Q: The target is the protein archease from Thermodesulfobacteriota, possibly a single domain of it: MKRYEFIKHTADIGIKVYGKDKKSLFLNAAYAFFALITDLKTVTPKKEIKLEVKGQDLEDLFFNWLDELLFLFDTKGFVGCEITIEKLEQKKILAKIKGENFNPQKHPLNACIKAVTYHNFKVNHIDDRFQAQVIFDI

The starting minibinder is: MDRDREIIIRFIRRYLRARRENIDDKDYFEREFEESLKFMSSPESKERLREIFKKVKESDIETLEKILKALE

Co-folded model of the target and the binder:
């Protein structure tokens, strides 16, 4: 079963993310996000960070989840390769991410993401499965 | 819900998060401001974001937390 796929056309980059449940949706989104930025195979789990992200509902939480990952890359250069969702509640996610700081001599830079956007942003629950779509500004 | 309001809330959240972690990167915050402004739909909302950007630079964390809670 496909976990995610990339959306690419002239000006935009994005992801479509699939999950059998909410946890797998968020997990697969995090892998998709870091896989957009760099080659995950080049990332070593040298350090661990713990995250708490909150939202008003599922869509807001999913948006804020990706926005937090972008914040970590933008401010600390952090790229993750091993993600664990410890707890997922209606308005909160707790996670651990193992990875390292981005090193241009080790990690290819596949995309420069400026923002997670609301353009065509969707989180759907269809046939007891979840899917989401996110377009990034580059 | 009002997308412009959501953009303002997210901008304040990012600023607060960076302040709590002692990240003082003026270029980062200016880029975040410009990206947020780009996606706002109305001139009134753009002006409000400009006022908020000025205010976040002048305010302590406690004041910013109160502003965020009032918007959420």
């Amino acid at each position: 079963m496909k976990r995610y796929e990339f959306i690419k056309h002239t000006a935009d980059i994005g992801i479509k993310v699939y999950g059998k449940d909410k946890k797998s949706l968020f997990l697969n989104a995090a892998y998709a996000f870091f896989a957009l930025i760099t080659d995950l195979k080049t990332v070593t789990p040298k350090k661990e960070i713990k995250l708490e992200v909150k939202g008003q509902d599922l869509e807001d939480l999913f948006f804020n989840w990706l926005d937090e990952l972008l914040f970590l890359f933008d401010t600390k250069g952090f790229v993750g390769c091993e993600i664990t969702i410890e707890k997922l509640e209606q308005k909160k996610i707790l996670a651990k991410i193992k990875g390292e700081n981005f090193n241009p001599q080790k990690h290819p830079l596949n995309a420069c993401i400026k923002a997670v956007t609301y353009h065509n942003f969707k989180v759907n629950h269809i046939d007891d499965r979840f899917q989401a779509q996110v377009i990034f500004d580059i | 819900m009002d997308r412009d309001r959501e953009i303002i809330i997210r901008f304040i959240r990012r600023y607060l998060r960076a302040r709590r972690e002692n990240i003082d990167d003026k270029d980062y915050f200016e880029r975040e401001f410009e990206e947020s402004l780009k996606f706002m739909s109305s001139p009134e909302s753009k002006e409000r974001l400009r006022e908020i950007f000025k205010k976040v630079k002048e305010s302590d964390i406690e004041t910013l937390e109160k502003i965020l809670k009032a918007l959420e």

A: All structures and binding effects here are computed rather than measured, so they may be mistaken.

Q: What do p.Tyr28Trp and p.Lys38Arg do in the binder's second helix?

A: Predicted binding is about the same, so the starting design remains the current lead. It has no reliable placement on the target, leaving no old contacts to compare. In the variant, Trp28 lies against target Phe71 and Thr75, and Arg38 forms a salt bridge with target Asp137, without an overall gain.

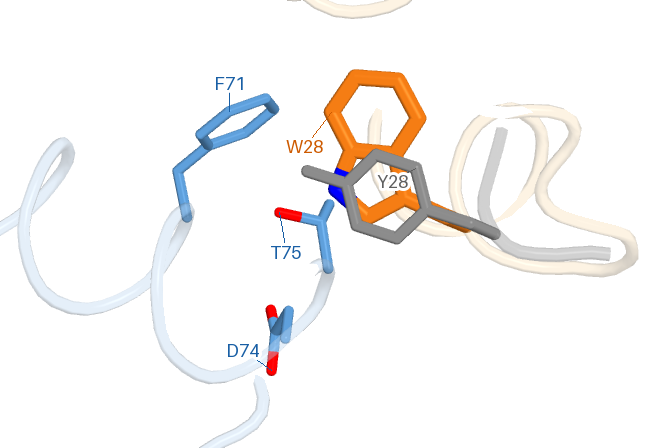
Binder p.Tyr28Trp beside target Phe71, Asp74 and Thr75, with the old side chain gray, the new one orange and target residues blue. Throughout, dashed lines are the polar contacts of just the one model drawn; the text follows the consensus of the predictions, so the two can differ.

Q: What about p.Arg3Phe, p.Arg13Lys and p.Ala18Lys in the first helix?

A: This variant is predicted to bind worse than the current lead. Neither design has a dependable docking position, so contacts cannot explain the difference.

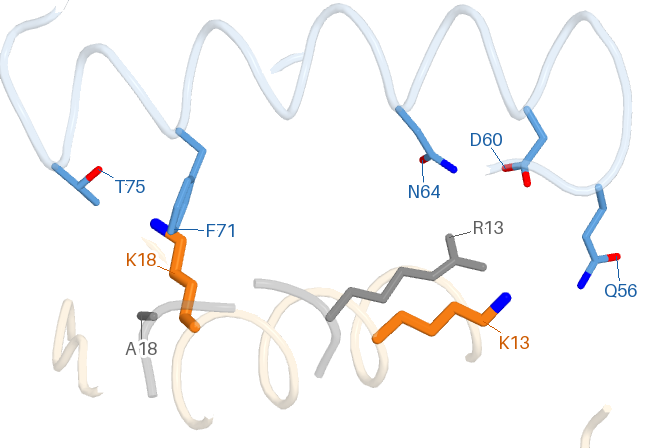
Binder p.Ala18Lys and p.Arg13Lys with target Gln56, Asp60, Asn64, Phe71 and Thr75.

Q: And p.Ala18Tyr in the first helix, with p.Glu32Gln and p.Glu35Trp in the second?

A: Binding is expected to be essentially unchanged, and the current lead stays. Adding aromatic rings and removing negative charge in this combination leaves the placement uncertain.

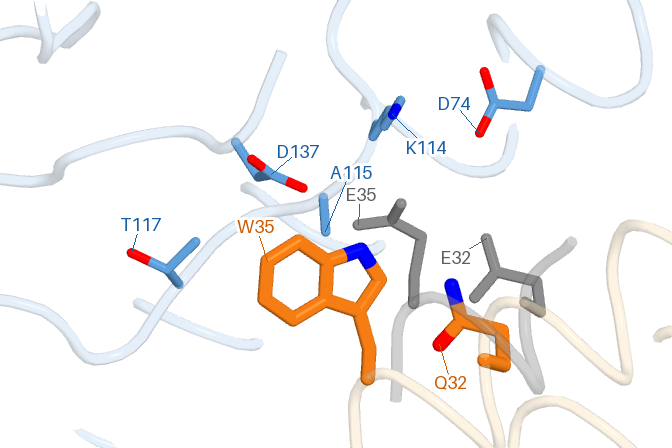
Binder p.Glu35Trp and p.Glu32Gln with target Asp74, Lys114, Ala115, Thr117 and Asp137.

Q: How do p.Glu6Tyr and p.Arg17Val fare in the first helix?

A: The variant is expected to be a weaker binder. Both mutations exchange a charged side chain for an uncharged one, but there is no trustworthy interface from which to read a cause.

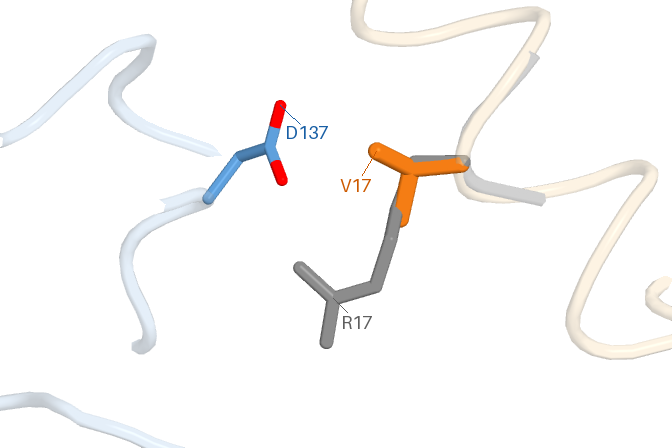
Binder p.Arg17Val with target Asp137, the old binder overlaid on the new pose.

Q: What if that charge is reversed, with p.Arg17Glu alone?

A: It is predicted to bind worse. The loss belongs to this mutation and may reflect a preference for positive charge here, though the docking is too uncertain to identify a partner.

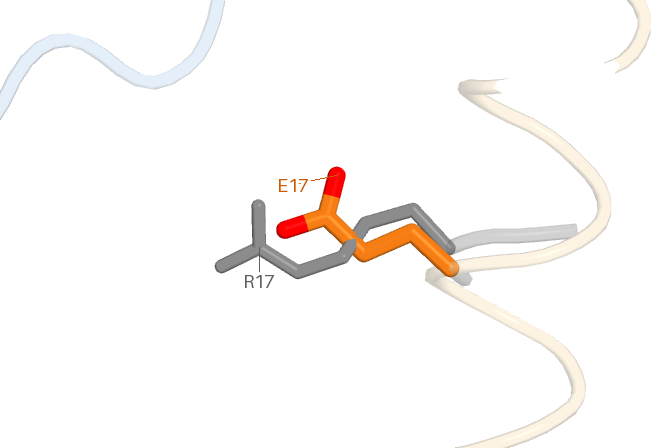
Binder p.Arg17Glu, the old binder overlaid on the new pose, with no target residue near enough to draw.

Q: What happens with p.Phe39Gln in the second helix?

A: This is expected to be a much stronger binder, and it becomes the current lead. The complex now has a well-defined arrangement, with Gln39 hydrogen bonding to the backbone of target Val116 and Tyr118 and resting against Thr117 and Tyr118. A glutamine amide can both donate and accept hydrogen bonds, which a phenylalanine ring cannot do in the usual way. Pairing with exposed backbone probably anchors the binder.

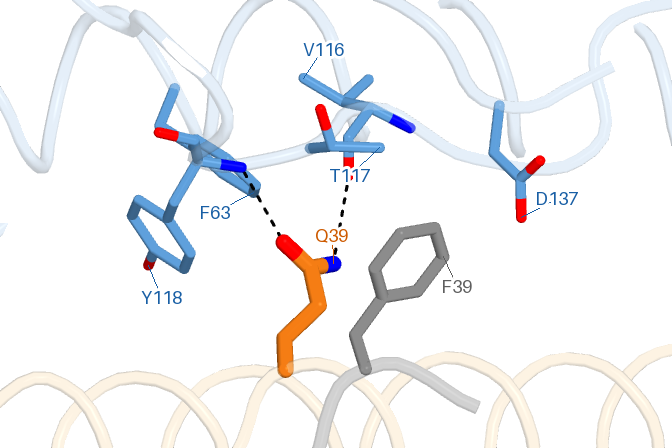
Binder p.Phe39Gln with target Phe63, Val116, Thr117, Tyr118 and Asp137.

Q: With Gln39 in place, what comes of p.Glu6Ile, p.Arg13Asp and p.Arg31Ala?

A: The variant is predicted to bind much worse. In the first helix, Ile6 removes a negative charge near target Asp57 and Asp60 but makes little contact, while Asp13 loses the light touch Arg13 had around target Lys54 to Gln56 and Asn64. In the second, Ala31 gives up a salt bridge to target Asp74. Binder Arg10 and Ala18 also lose packing. Removing arginines beside an acidic surface is a plausible cause, though the mutations cannot be separated.

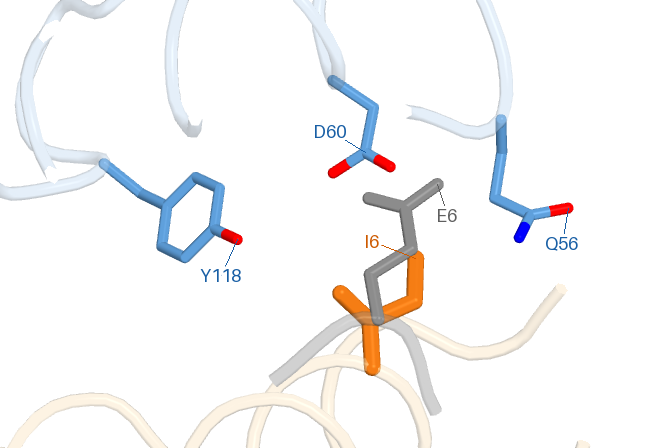
Binder p.Glu6Ile with target Gln56, Asp60 and Tyr118.

Q: What about p.Ala18Gly, p.Arg31Glu and p.Gln39Glu?

A: A much weaker binder is expected, with no reliable placement. In the current lead, Ala18 touches target Phe71, Arg31 pairs with target Asp74, and Gln39 holds the target backbone. Glu31 could repel its former partner, and Glu39 lacks the amide's hydrogen bond donor. Any of the mutations may contribute.

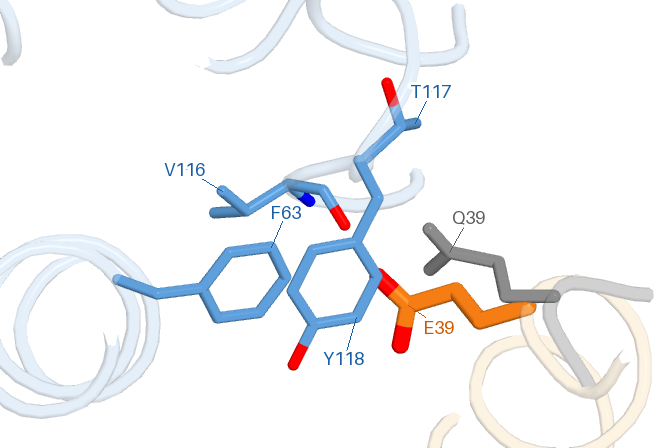
Binder p.Gln39Glu with target Phe63, Val116, Thr117 and Tyr118, the variant overlaid on the earlier design's pose.

Q: How does the binder respond to p.Arg3Gln, p.Arg17Lys and p.Arg31Asn?

A: It is predicted to bind far worse. Gln3 still lies against target Tyr118, and Lys17 keeps the salt bridge to target Glu68 and the packing on Phe71. Asn31, however, loses the bridge to target Asp74 and only grazes Lys114. That is the clearest local loss, although binder Glu6 and Arg10 also shed packing contacts.

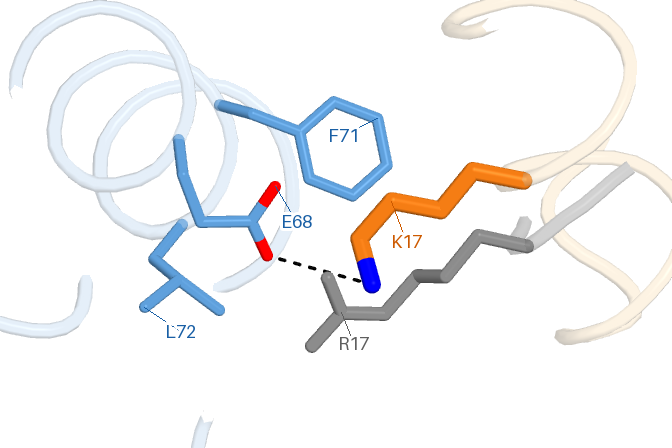
Binder p.Arg17Lys with target Glu68, Phe71 and Leu72.

Q: And the first-helix neighbors p.Arg13Gln and p.Arg14Phe?

A: This pair is expected to make a much weaker binder, and the docking becomes uncertain. Arg13 had only glancing contacts, whereas Arg14 bridged to target Asp67 and Glu68 and packed on Phe71. Phenylalanine offers those acids no polar partner, so position 14 is the likelier source.

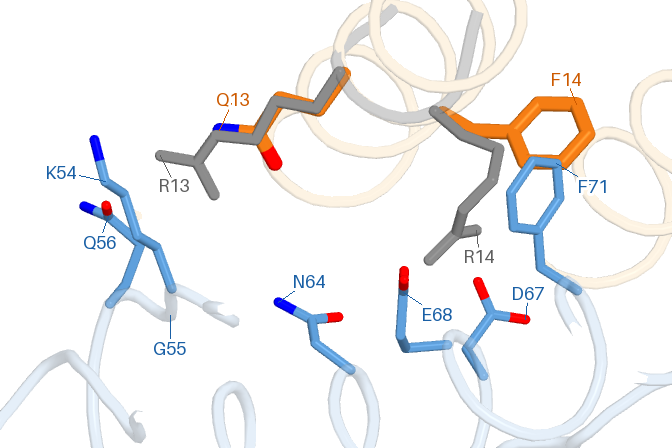
Binder p.Arg14Phe and p.Arg13Gln with target Lys54, Gly55, Gln56, Asn64, Asp67, Glu68 and Phe71, the variant overlaid on the earlier design's pose.

Q: What does p.Glu35Leu do alone in the second helix?

A: The variant is predicted to bind much worse and has no dependable placement. Glu35 rested on target Lys114 and Ala115, uncomfortably close to the like charge of Asp137. Leucine would remove that repulsion, so the contacts do not explain the result.

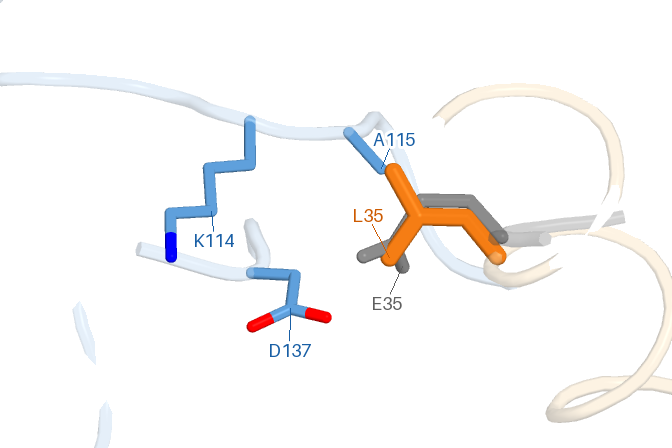
Binder p.Glu35Leu with target Lys114, Ala115 and Asp137.

Q: What about p.Glu6Arg with p.Arg14His, both in the first helix?

A: Together they are predicted to bind better, giving a new current lead. Glu6 sat near the like charges of target Asp57 and Asp60, whereas Arg6 forms a salt bridge with Asp57 and still packs on Asp60. His14 gives up the arginine's salt bridges but hydrogen bonds to target Asp67 and stays against Phe71, which binder Ala18 and Ile23 no longer pack on. Turning repulsion into attraction at position 6 plausibly outweighs these losses, though neither mutation is isolated.

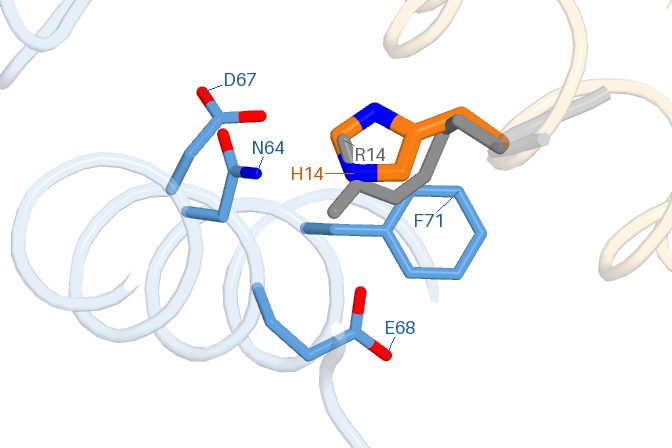
Binder p.Arg14His with target Asn64, Asp67, Glu68 and Phe71.

Q: Building on that, how do p.Arg17Lys and p.Glu32Lys fare?

A: The variant is expected to be a stronger binder and takes over as the current lead. Lys17 keeps the contacts with target Glu68 and Phe71 without the arginine's close approach to positively charged Lys76. Glu32 lay near the like charge of target Asp67, while Lys32 bridges to target Asp74 and hydrogen bonds to the Lys114 backbone. Binder Arg6 also gains a bridge to target Asp60, though His14 loses its bond to Asp67. The charge reversal looks the likelier contributor, but the gain belongs to the pair.

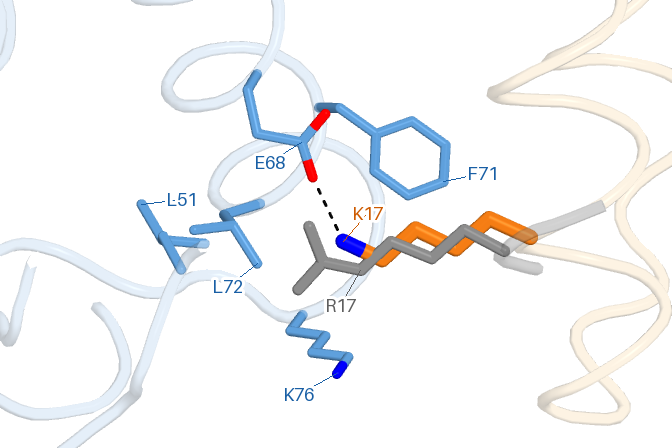
Binder p.Arg17Lys with target Leu51, Glu68, Phe71, Leu72 and Lys76.

Q: What follows from p.Arg10Ile and p.His14Asn in the first helix?

A: Far worse binding is predicted. Arg10 bridged to target Asp60, hydrogen bonded to Asn64 and Tyr118, and packed on Phe63 and Asp67. Short, nonpolar Ile10 keeps only Phe63. Asn14 still touches target Phe71 and hydrogen bonds to Asp67 in place of Glu68, while binder Tyr28 loses its hold on Phe71 and Asp74. The missing polar network at position 10 probably matters most.

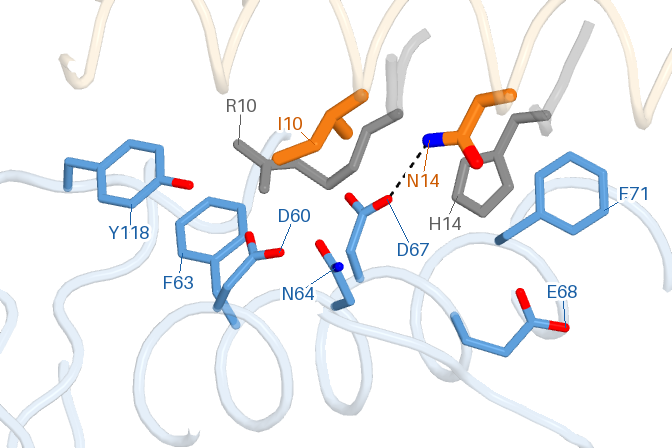
Binder p.Arg10Ile and p.His14Asn with target Asp60, Phe63, Asn64, Asp67, Glu68, Phe71 and Tyr118.

Q: What about p.Arg3Gln and p.Glu21Leu, at opposite ends of that helix?

A: This variant is expected to be a much weaker binder. Gln3 stays against target Tyr118 but loses the salt bridge Arg3 now makes to target Glu59. Leu21 only brushes target Lys76, with which Glu21 was paired. Both ends lose a complementary charge, which may loosen the whole helix.

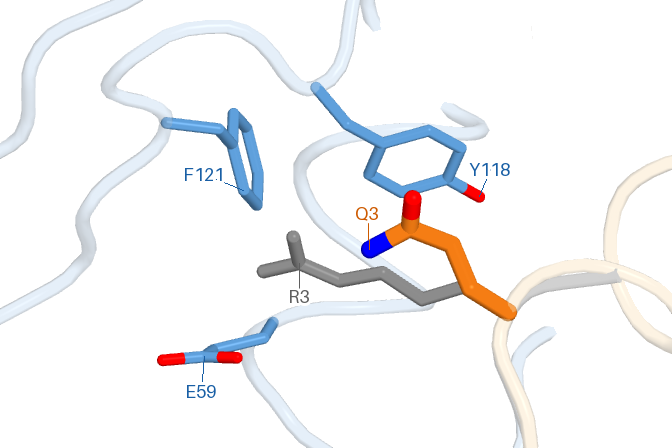
Binder p.Arg3Gln with target Glu59, Tyr118 and Phe121.

Q: And p.Ala18Gly in the first helix, with p.Phe33Leu and p.Glu35Leu in the second?

A: The combination is predicted to bind better and becomes the current lead. Leu35 keeps the packing on target Lys114 and Ala115 without the repulsion from Asp137. Position 18 only skims target Phe71, and position 33 has no lasting target contact, before or after. Binder Ile23 and Phe29 gain packing on target Thr75 and Phe71 respectively, while Arg6 and Arg10 lose some contacts. Since p.Glu35Leu alone was predicted to bind much worse in an earlier lead, its effect seems to depend on the surrounding sequence.

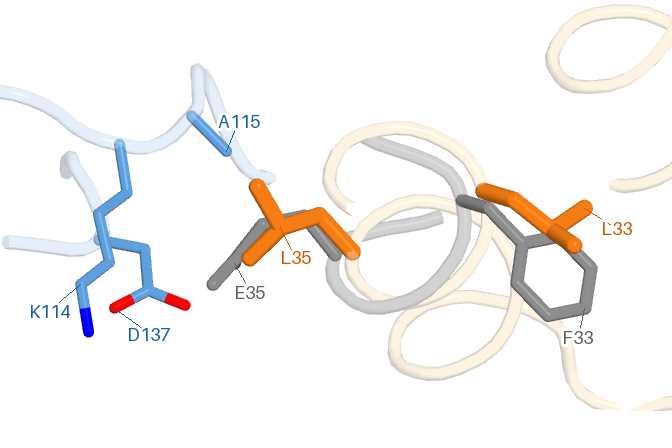
Binder p.Glu35Leu and p.Phe33Leu with target Lys114, Ala115 and Asp137.

Q: What do the binder loop mutations p.Lys26Glu and p.Asp60Pro do, with p.Ala70Glu in the fourth helix?

A: Predicted binding is much the same, so the current lead is kept. None of these positions holds a steady contact with the target in either design, which fits the lack of effect.

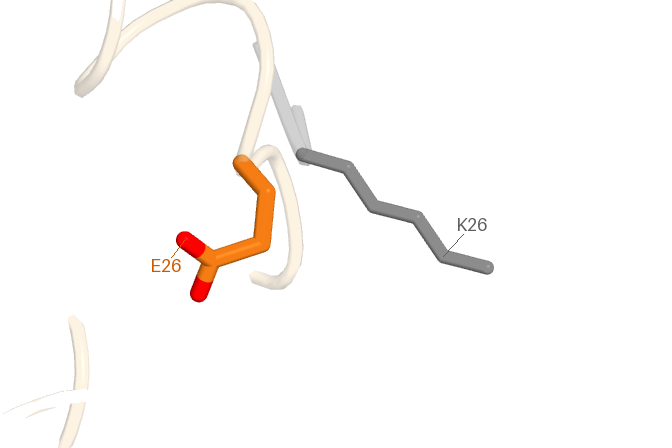
Binder p.Lys26Glu, with no target residue near enough to draw.

Q: How about p.Arg3Thr and p.His14Tyr in the first helix?

A: The variant is predicted to bind much worse. Thr3 keeps the packing on target Tyr118 but loses the bridge to Glu59. Tyr14 retains the histidine's contacts and adds hydrogen bonds to the backbone of target Asp67 and Glu68. Elsewhere, binder Arg10 gains a bridge to Asp67, but Phe29 leaves target Phe71 and Lys32 loses its backbone bond. The lost charge or the bulkier ring may be responsible, and extra local contacts do not guarantee a gain.

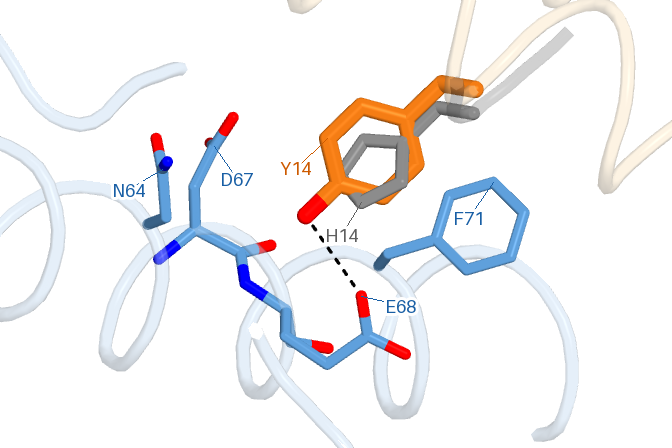
Binder p.His14Tyr with target Asn64, Asp67, Glu68 and Phe71.

Q: What does p.Arg6His do on its own?

A: It is expected to be a weaker binder. His6 packs on target Gln56 and Asp60 and hydrogen bonds to Asp60, but the salt bridge to Asp57 is gone. A shorter, mostly neutral side chain apparently suits this acidic patch less well than arginine.

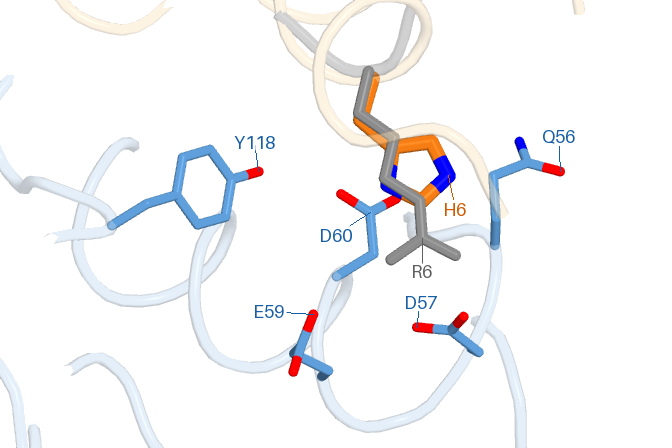
Binder p.Arg6His with target Gln56, Asp57, Glu59, Asp60 and Tyr118.

Q: Which design comes out best overall?

A: It is the current lead, carrying p.Glu6Arg, p.Arg14His, p.Arg17Lys, p.Ala18Gly, p.Glu32Lys, p.Phe33Leu, p.Glu35Leu and p.Phe39Gln. It is predicted to bind far better than the starting design, with a confidently modelled interface.

Its sequence is: MDRDRRIIIRFIRHYLKGRRENIDDKDYFERKLELSLKQMSSPESKERLREIFKKVKESDIETLEKILKALE

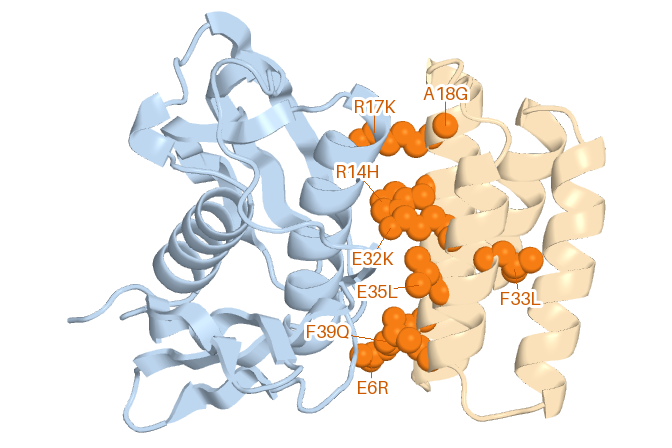
The whole final complex, with the target pale blue, the binder pale orange and side chains that differ from the start as orange spheres.

Q: What does this target want from a binder?

A: The predictions favor an amide at binder position 39, pairing with the backbone of target Val116 and Tyr118. They also favor long, positive side chains along the target's acidic face: binder Arg3 to Glu59, Arg6 to Asp57, Arg10 to Asp60, Lys17 to Glu68, Lys32 to Asp74 and Lys38 to Asp137. Binder Glu21 supplies the opposite charge for target Lys76. Single mutations support Gln39 and Arg6 most directly, while the other choices rest largely on grouped mutations or modelled contacts.

Packing centers on target Phe71, covered by binder His14, Lys17, Tyr28 and Phe29, and on target Tyr118, met by binder Arg3 and Ile7. Position 14 seems to suit a polar side chain that can also pack, such as histidine, and Leu35 is favored only in the later sequence context.

The predictions argue against placing acids opposite the target's acids, replacing Gln39 with phenylalanine or glutamate, putting phenylalanine or tyrosine at position 14, and trading the first helix's salt bridges for uncharged side chains.